Student: What is the target?

Tutor: A Myb/SANT-like domain-containing protein from the Asteraceae, or possibly one domain of it.

Student: Where is the site? Our minibinder has 63 residues, and these are the sequences.

Target: MANRRGWTTDKKDLLITILQDIVINRGRGDNGSFSSGTYEAVVSKMRDKIPGISLMSKHVQNKIKRPKDKYSTAYNMLNTSGFGWNDANQCVTIVTPKILEEYLKKHPNKNYTANKLFPAYEQLKLVLRKDQAMGNMVDQL

Starting binder: SDKNLSKEELIKKIEKLIKKYNSSVKKFRDSDSEDDDEDDEILEEIIALLLQIFYYIQLLISQ

Folding the sequences together gives this model.
């Protein structure tokens, strides 16, 4: 049985088109805000193209937020003693597995873990680093 | 630092990222997973690539 809750080909194509459009509009130098309404704009455009697609809003919001959450997790690890960045492996590294285990007890985050490849981290850091302009993008994604 | 990249270096980075993006989009569209977790991982990569492409395009325009 095909996954009815999952991404049908039509939903996948539409989502990709909408995401490209949002990025292109930001690349044109408008206000640059990836605003709190971005999720609703994506859902609204999908609803206009596929009648009856009524229950995807939370699903879309969760998928769009994952790169921000993954970045935030890696950033928090890198600001914690016992973690470092390995340029050769493009990942957060750790001195000992016990340090990771203790960290995860206090921070049960499932979006990223040490020694997992994260080649986009440095680029996302530049895009998502401090300040309100970058925070807006991170918060809305 | 990415701000020290030449215009040519930025274009090469954007082209490489667009190649990865197109490959990931094809994988996302062609996925026949019964489990949403695999589609979610591919979609995460697509979104990360779009954000990176956007960032480097902004750097290129600012030169």
């Amino acid at each position: 049985m095909a996954n009815r809750r999952g991404w049908t080909t039509d939903k996948k194509d539409l989502l990709i088109t909408i995401l490209q459009d949002i990025v292109i509009n930001r690349g044109r130098g408008d206000n640059g805000s990836f605003s709190s309404g971005t999720y609703e704009a994506v859902v609204s455009k999908m609803r206009d193209k596929i009648p009856g697609i009524s229950l995807m809003s939370k699903h879309v919001q969760n998928k769009i937020k994952r790169p921000k959450d993954k970045y935030s997790t890696a950033y928090n690890m890198l600001n914690t003693s016992g973690f470092g960045w390995n340029d050769a492996n493009q990942c957060v590294t750790i001195v000992t597995p016990k340090i990771l285990e203790e960290y995860l007890k206090k921070h049960p985050n499932k979006n990223y873990t040490a020694n997992k490849l994260f080649p986009a981290y440095e680029q996302l850091k530049l895009v998502l680093r401090k300040d309100q302009a970058m925070g807006n993008m991170v918060d809305q994604l | 630092s990415d701000k020290n990249l030449s215009k040519e270096e930025l274009i090469k980075k954007i082209e490489k990222l667009i190649k990865k993006y197109n490959s990931s989009v094809k994988k996302f569209r062609d996925s026949d997973s019964e489990d949403d977790d695999e589609d979610d991982e591919i979609l995460e990569e697509i979104i990360a690539l779009l954000l990176q492409i956007f960032y480097y395009i902004q750097l290129l325009i600012s030169q």

Tutor: The binder's two helices meet a largely helical surface, including the target's hydrophobic Ile16, Val23 and Pro67 and charged Lys12 and Lys63. Every structure and outcome here is a computed prediction, with no laboratory measurement behind it.

Student: What's the binding outcome of replacing the binder's Leu43 with Glu, Phe54 with Val and Tyr55 with Leu?

Tutor: A predicted reduction, with no reliable placement. Leu43 packs on the target's Lys63, and Phe54 on its Val23, Arg26, Gly27 and Met137; Tyr55 has no steady partner. No single replacement can be blamed.

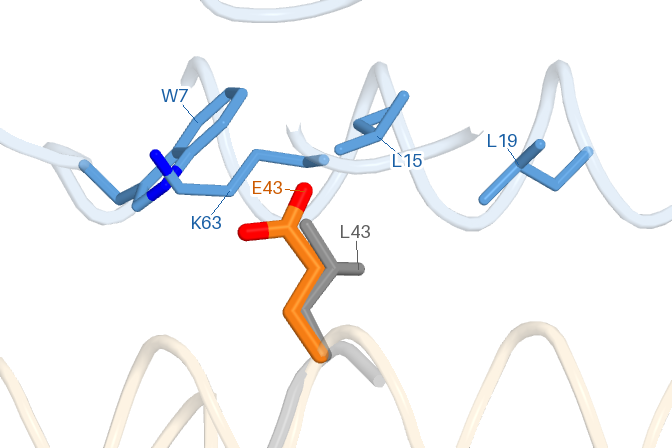
Leu43 to Glu, overlaid on the earlier pose near target Leu15, Leu19 and Lys63, with the old side chain gray, the new orange and the target blue. Only one of the repeated predictions is pictured each time, with dashes for its possible hydrogen bonds; the discussion ignores those that don't recur across predictions.

Student: Is the variant with Ile46 to Phe, Tyr55 to Phe and Tyr56 to Gln a stronger binder?

Tutor: No, it's predicted weaker, and its position is uncertain. Only Ile46 has a steady contact to lose, with the target's Ile16.

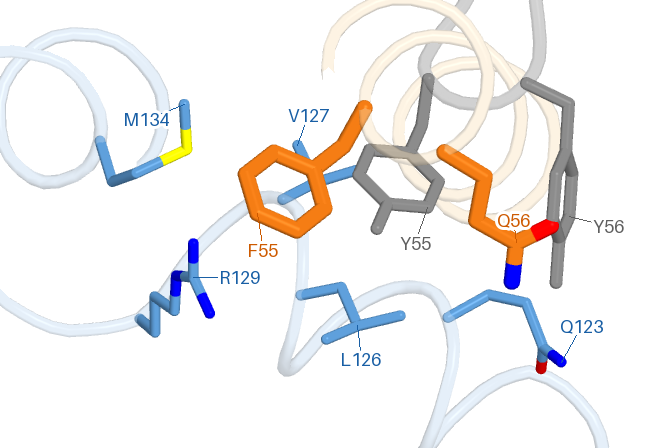
Tyr55 to Phe and Tyr56 to Gln, overlaid near target Gln123, Val127 and Met134.

Student: Is Ile46 to Leu alone better, worse or the same as the running best?

Tutor: Worse in the prediction, with no dependable pose. Leucine is equally large but branches farther out, so packing on the target's Ile16 may depend on shape.

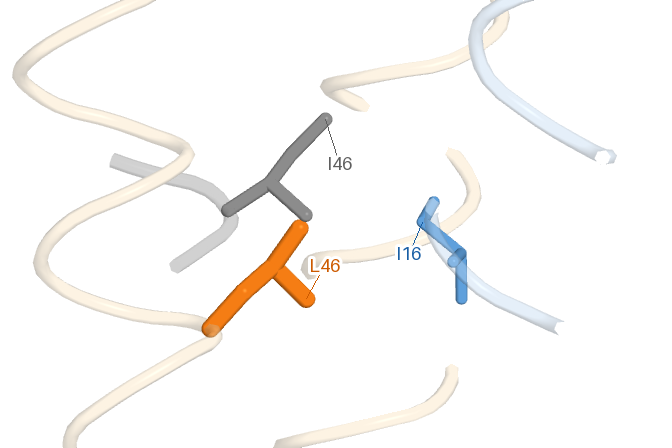
Ile46 to Leu beside target Ile16.

Student: Is Phe28 to Glu predicted to be the better binder?

Tutor: No, predicted worse, without a settled pose. Phe28 packs on the target's Lys12 and Ile16, with a backbone hydrogen bond to Lys12. Glutamate could pair with lysine but probably can't replace the ring's nonpolar surface.

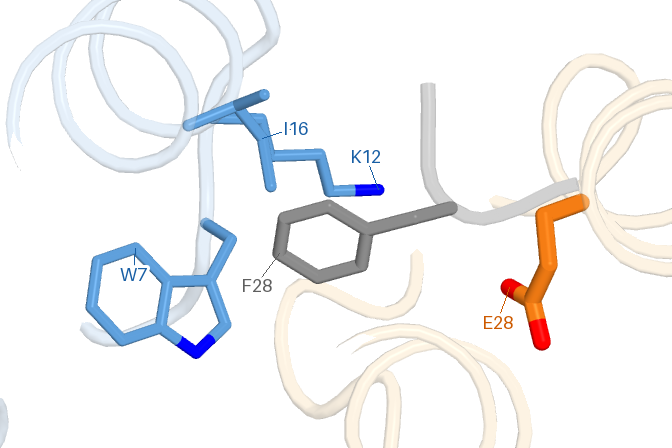
Phe28 to Glu, overlaid near target Trp7, Lys12 and Ile16.

Student: Are Leu43 to Lys, Phe54 to Tyr and Tyr56 to His neutral together?

Tutor: No, they're predicted to be detrimental, leaving the placement unclear. Lys43 might repel the target's Lys63, though the other replacements could contribute.

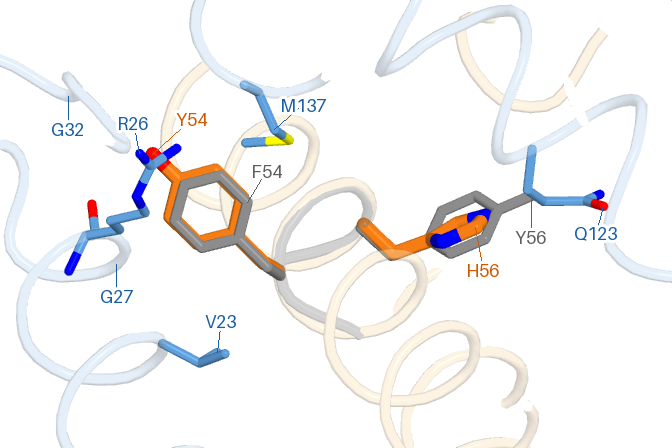
Phe54 to Tyr and Tyr56 to His, overlaid near target Val23, Gln123 and Met137.

Student: How would binding shift with Asp2 to Pro, Phe28 to Met and Ile47 to Trp?

Tutor: It's expected to weaken, and no trustworthy pose emerges. Asp2 has no steady contact, but Phe28's ring goes, and tryptophan may be too bulky where Ile47 meets the target's Pro67.

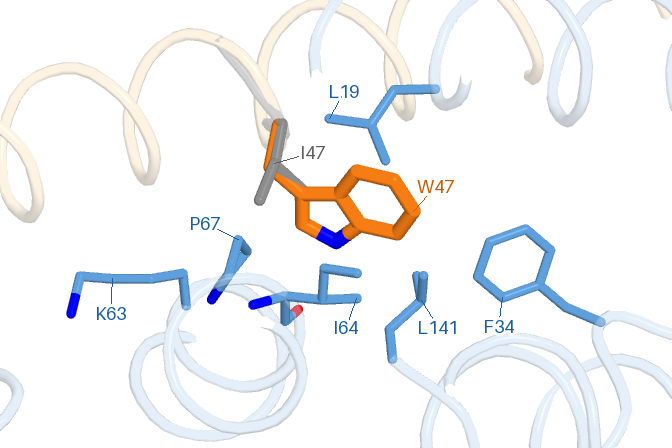
Ile47 to Trp, overlaid near target Leu19, Ile64 and Pro67.

Student: What's the outcome of Tyr21 to Gln, Asp36 to Asn and Asp39 to Tyr?

Tutor: A predicted reduction, with the docking unresolved. Asp36 has no steady partner, but Tyr21 packs on and hydrogen-bonds to the target's Gln20, and tyrosine cannot keep Asp39's salt bridge to its Lys12. Either could matter.

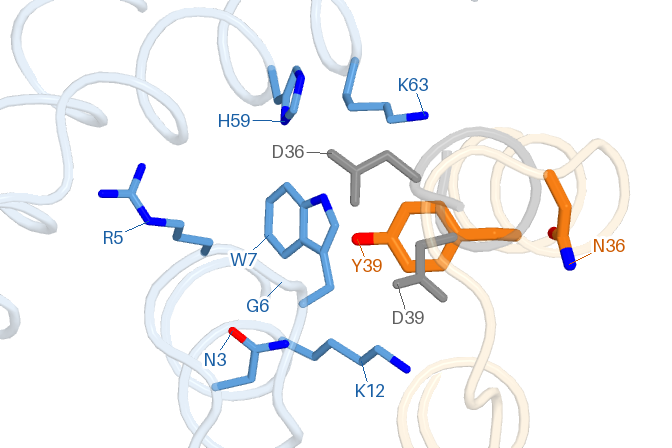
Asp39 to Tyr and Asp36 to Asn near target Trp7, Lys12 and Lys63.

Student: Is the Phe54 to Ala variant a stronger binder?

Tutor: Yes, it's predicted stronger and becomes the running best. Alanine only grazes the target's Val23, Ile24 and Arg28, but the binder shifts, bringing its Leu50 and Ile53 onto that Ile24. The ring, for all its contacts, may have obstructed this seating.

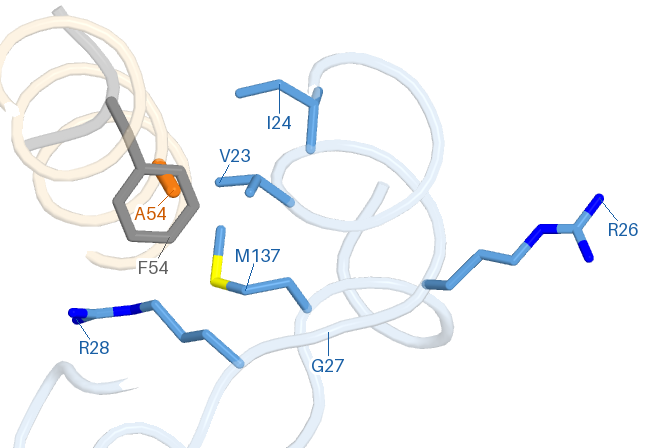
Phe54 to Ala near target Val23, Ile24 and Arg28.

Student: Is Glu44 to Phe better, worse or the same?

Tutor: About the same as computed, so it isn't kept. Glu44's salt bridges to the target's Arg66 and Lys70 give way to packing on its Pro67, Tyr71, Phe118 and Leu124. The pose shifts, and gains and losses plausibly cancel.

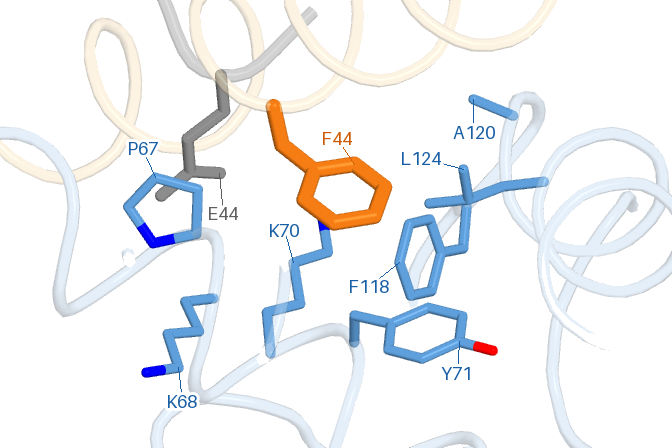
Glu44 to Phe near target Pro67, Tyr71, Phe118 and Leu124.

Student: Is Glu44 to Phe with Asp36 to Glu and Glu45 to Leu predicted to be better?

Tutor: Yes, predicted far better, and all three join Ala54 in the running best. The pose shifts, and Phe44 packs on the target's Ile64, Pro67, Lys68, Leu124, Leu128 and Leu141. Positions 36 and 45 previously lacked steady partners; now Glu36 meets the target's Arg4, and Leu45 its Gln123 and Leu124. Since Phe44 alone made little difference, it may need its companions to settle into this hydrophobic patch.

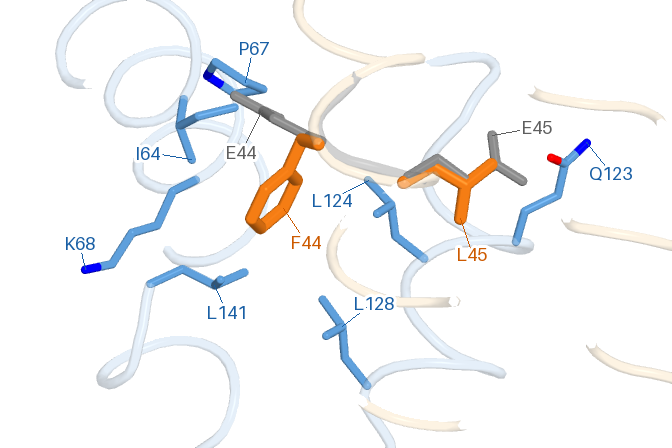
Glu44 to Phe and Glu45 to Leu, with the old binder overlaid on the new pose, near target Ile64, Gln123, Leu124 and Leu128.

Student: Are Asp40 to Glu, Leu43 to Phe and Leu51 to Ile neutral?

Tutor: No, they're predicted to be very detrimental. Position 40's salt bridge moves from the target's Lys63 to Arg66, and Phe43 adds contact with its Leu19. Leu51 packs on the target's Val23, Phe34, Met137 and Leu141, whereas isoleucine just brushes the first two. That lost packing is one plausible cause.

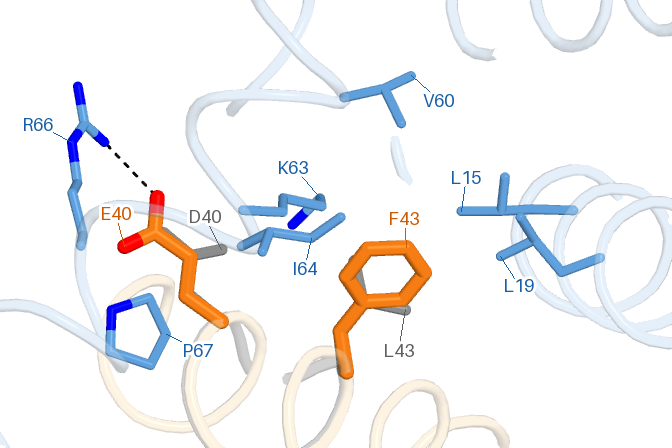
Leu43 to Phe and Asp40 to Glu near target Leu19, Lys63 and Arg66.

Student: How would binding shift with Ser33 to Trp, Glu41 to Tyr and Phe44 to Gln?

Tutor: It's expected to weaken sharply, in a shifted pose. Trp33 trades a backbone hydrogen bond to the target's Arg4 for packing, and Tyr41 loses the salt bridge to its Lys70. Gln44 hydrogen-bonds to the backbone of the target's Ile64 but leaves Leu128 and Leu141, probably a poor exchange.

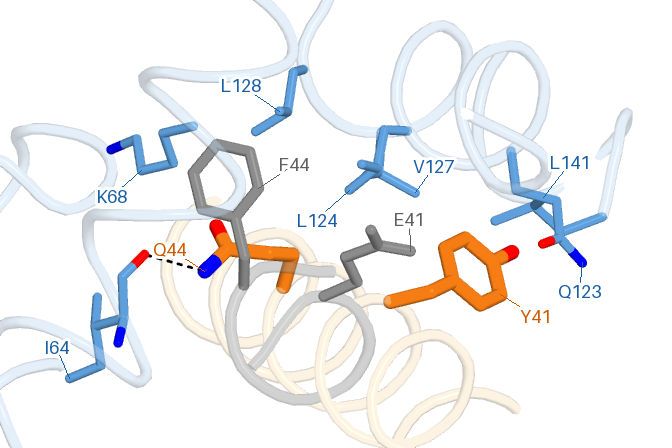
Phe44 to Gln and Glu41 to Tyr near target Ile64, Gln123 and Leu128.

Student: What's the outcome of Asp40 to Gln, Glu41 to Trp and Ile47 to Asn?

Tutor: A large predicted reduction, with no credible placement. The acids that pair with the target's Lys63 and Lys70 disappear, and polar asparagine seems ill suited to Ile47's seat among its Leu19, Phe34, Ile64 and Leu141.

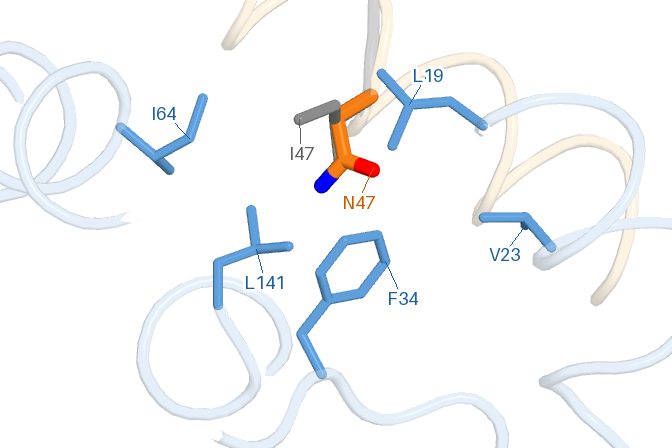
Ile47 to Asn, overlaid near target Leu19, Phe34, Ile64 and Leu141.

Student: Is the variant with Asp40 to Glu, Leu45 to Ala and Leu51 to His stronger?

Tutor: No, it's predicted much weaker. Glu40 again switches to the target's Arg66, and Ala45 hardly reaches its Leu124. His51 keeps leucine's partners and hydrogen-bonds to the backbone of the target's Gly32, but burying a polar ring may be costly. Both Glu40 variants fare badly, so that replacement is also suspect.

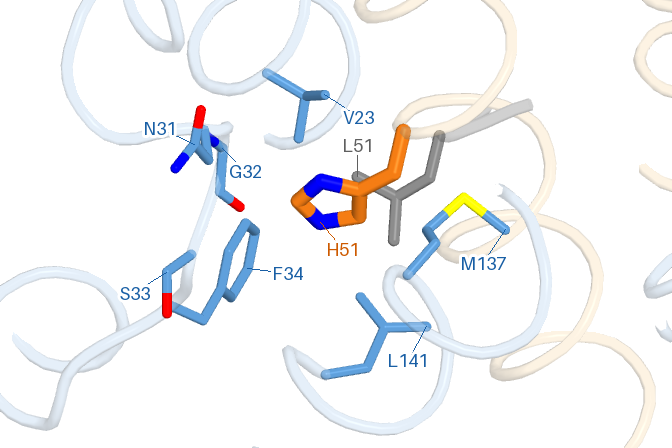
Leu51 to His near target Val23, Gly32, Phe34 and Met137.

Student: Is Phe28 to Leu better, worse or the same?

Tutor: Worse in the model. Leucine loses the target's Lys12 and only skims its Ile16, which the binder's Val25 also leaves. Being hydrophobic apparently isn't enough here without the ring's reach.

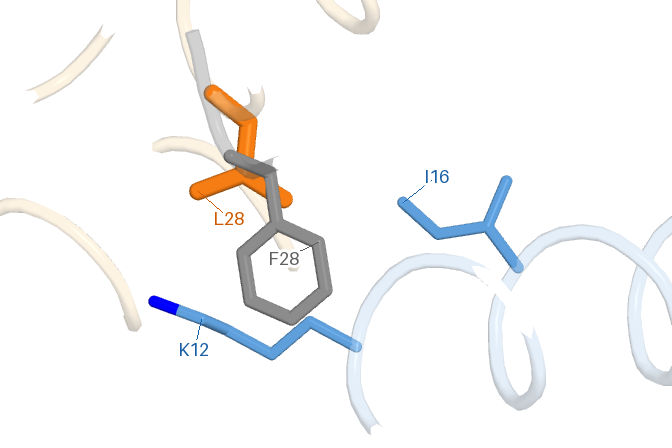
Phe28 to Leu near target Lys12 and Ile16.

Student: Is the variant with Phe28 to Gln, Ala48 to Ile and Tyr55 to Leu predicted to be better?

Tutor: No, predicted far worse, with no clear pose. Phe28's ring goes again, isoleucine may crowd the target's Leu128 where Ala48 fits, and Tyr55's packing on its Met134 is at risk.

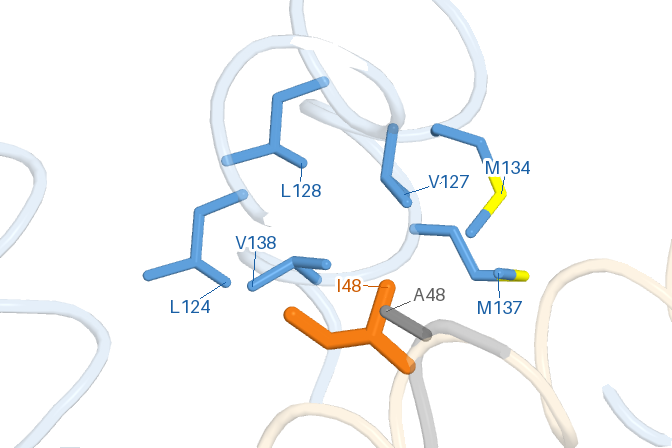
Ala48 to Ile, overlaid near target Leu124, Val127 and Leu128.

Student: Are Glu41 to Asp, Leu45 to Phe and Leu50 to His neutral?

Tutor: No, they're predicted to be strongly detrimental. Asp41 keeps the salt bridge to the target's Lys70, but Phe45 trades its Leu124 for Val127. Leu50 covers the target's Leu19, Gln20, Val23 and Ile24, while histidine retains only Gln20, perhaps the costliest loss.

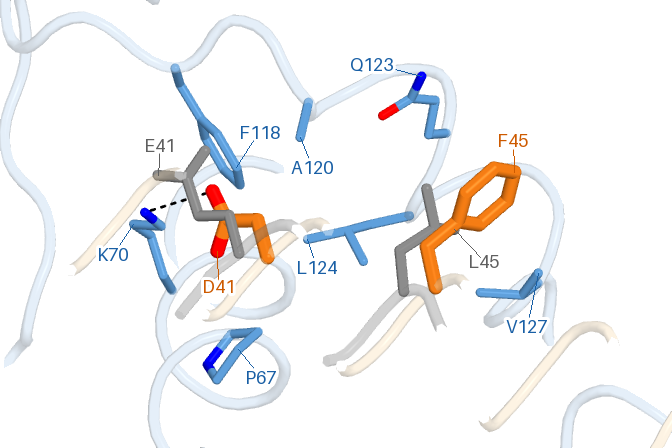
Glu41 to Asp and Leu45 to Phe near target Lys70, Gln123 and Val127.

Student: Which design comes out best?

Tutor: The one carrying Asp36 to Glu, Glu44 to Phe, Glu45 to Leu and Phe54 to Ala. It's predicted to bind far better than the start, with a confidently modelled interface.

Final binder: SDKNLSKEELIKKIEKLIKKYNSSVKKFRDSDSEDEDEDDEILFLIIALLLQIAYYIQLLISQ

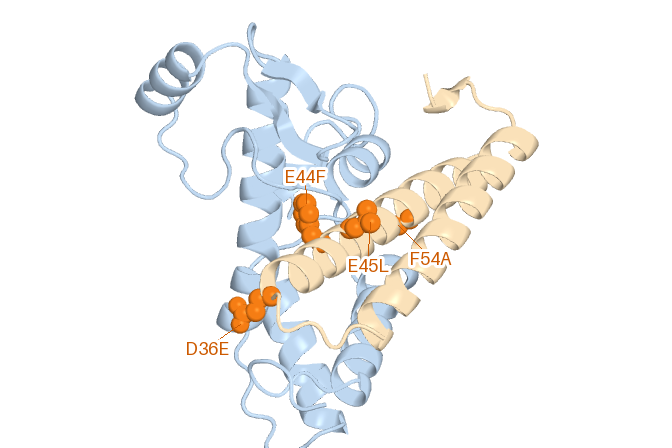
The final complex, target pale blue and binder pale orange, with changed side chains as orange spheres.

Student: So what does this target want from a binder?

Tutor: The predictions favor a hydrophobic face on the binder's second helix: Leu43, Phe44, Leu45, Ile47, Leu50 and Leu51, with small Ala48. Acids at binder positions 39, 40 and 41 border it, pairing with the target's Lys12, Lys63 and Lys70, while Glu36 meets its Arg4. Most of this evidence comes from grouped replacements.

Single replacements give firmer support for the binder's aromatic Phe28 and beta-branched Ile46, both against the target's Ile16, and for small alanine at binder position 54. The predictions argue against a bulky ring there, polar side chains in the hydrophobic face, and assuming that similar residues such as leucine and isoleucine are interchangeable.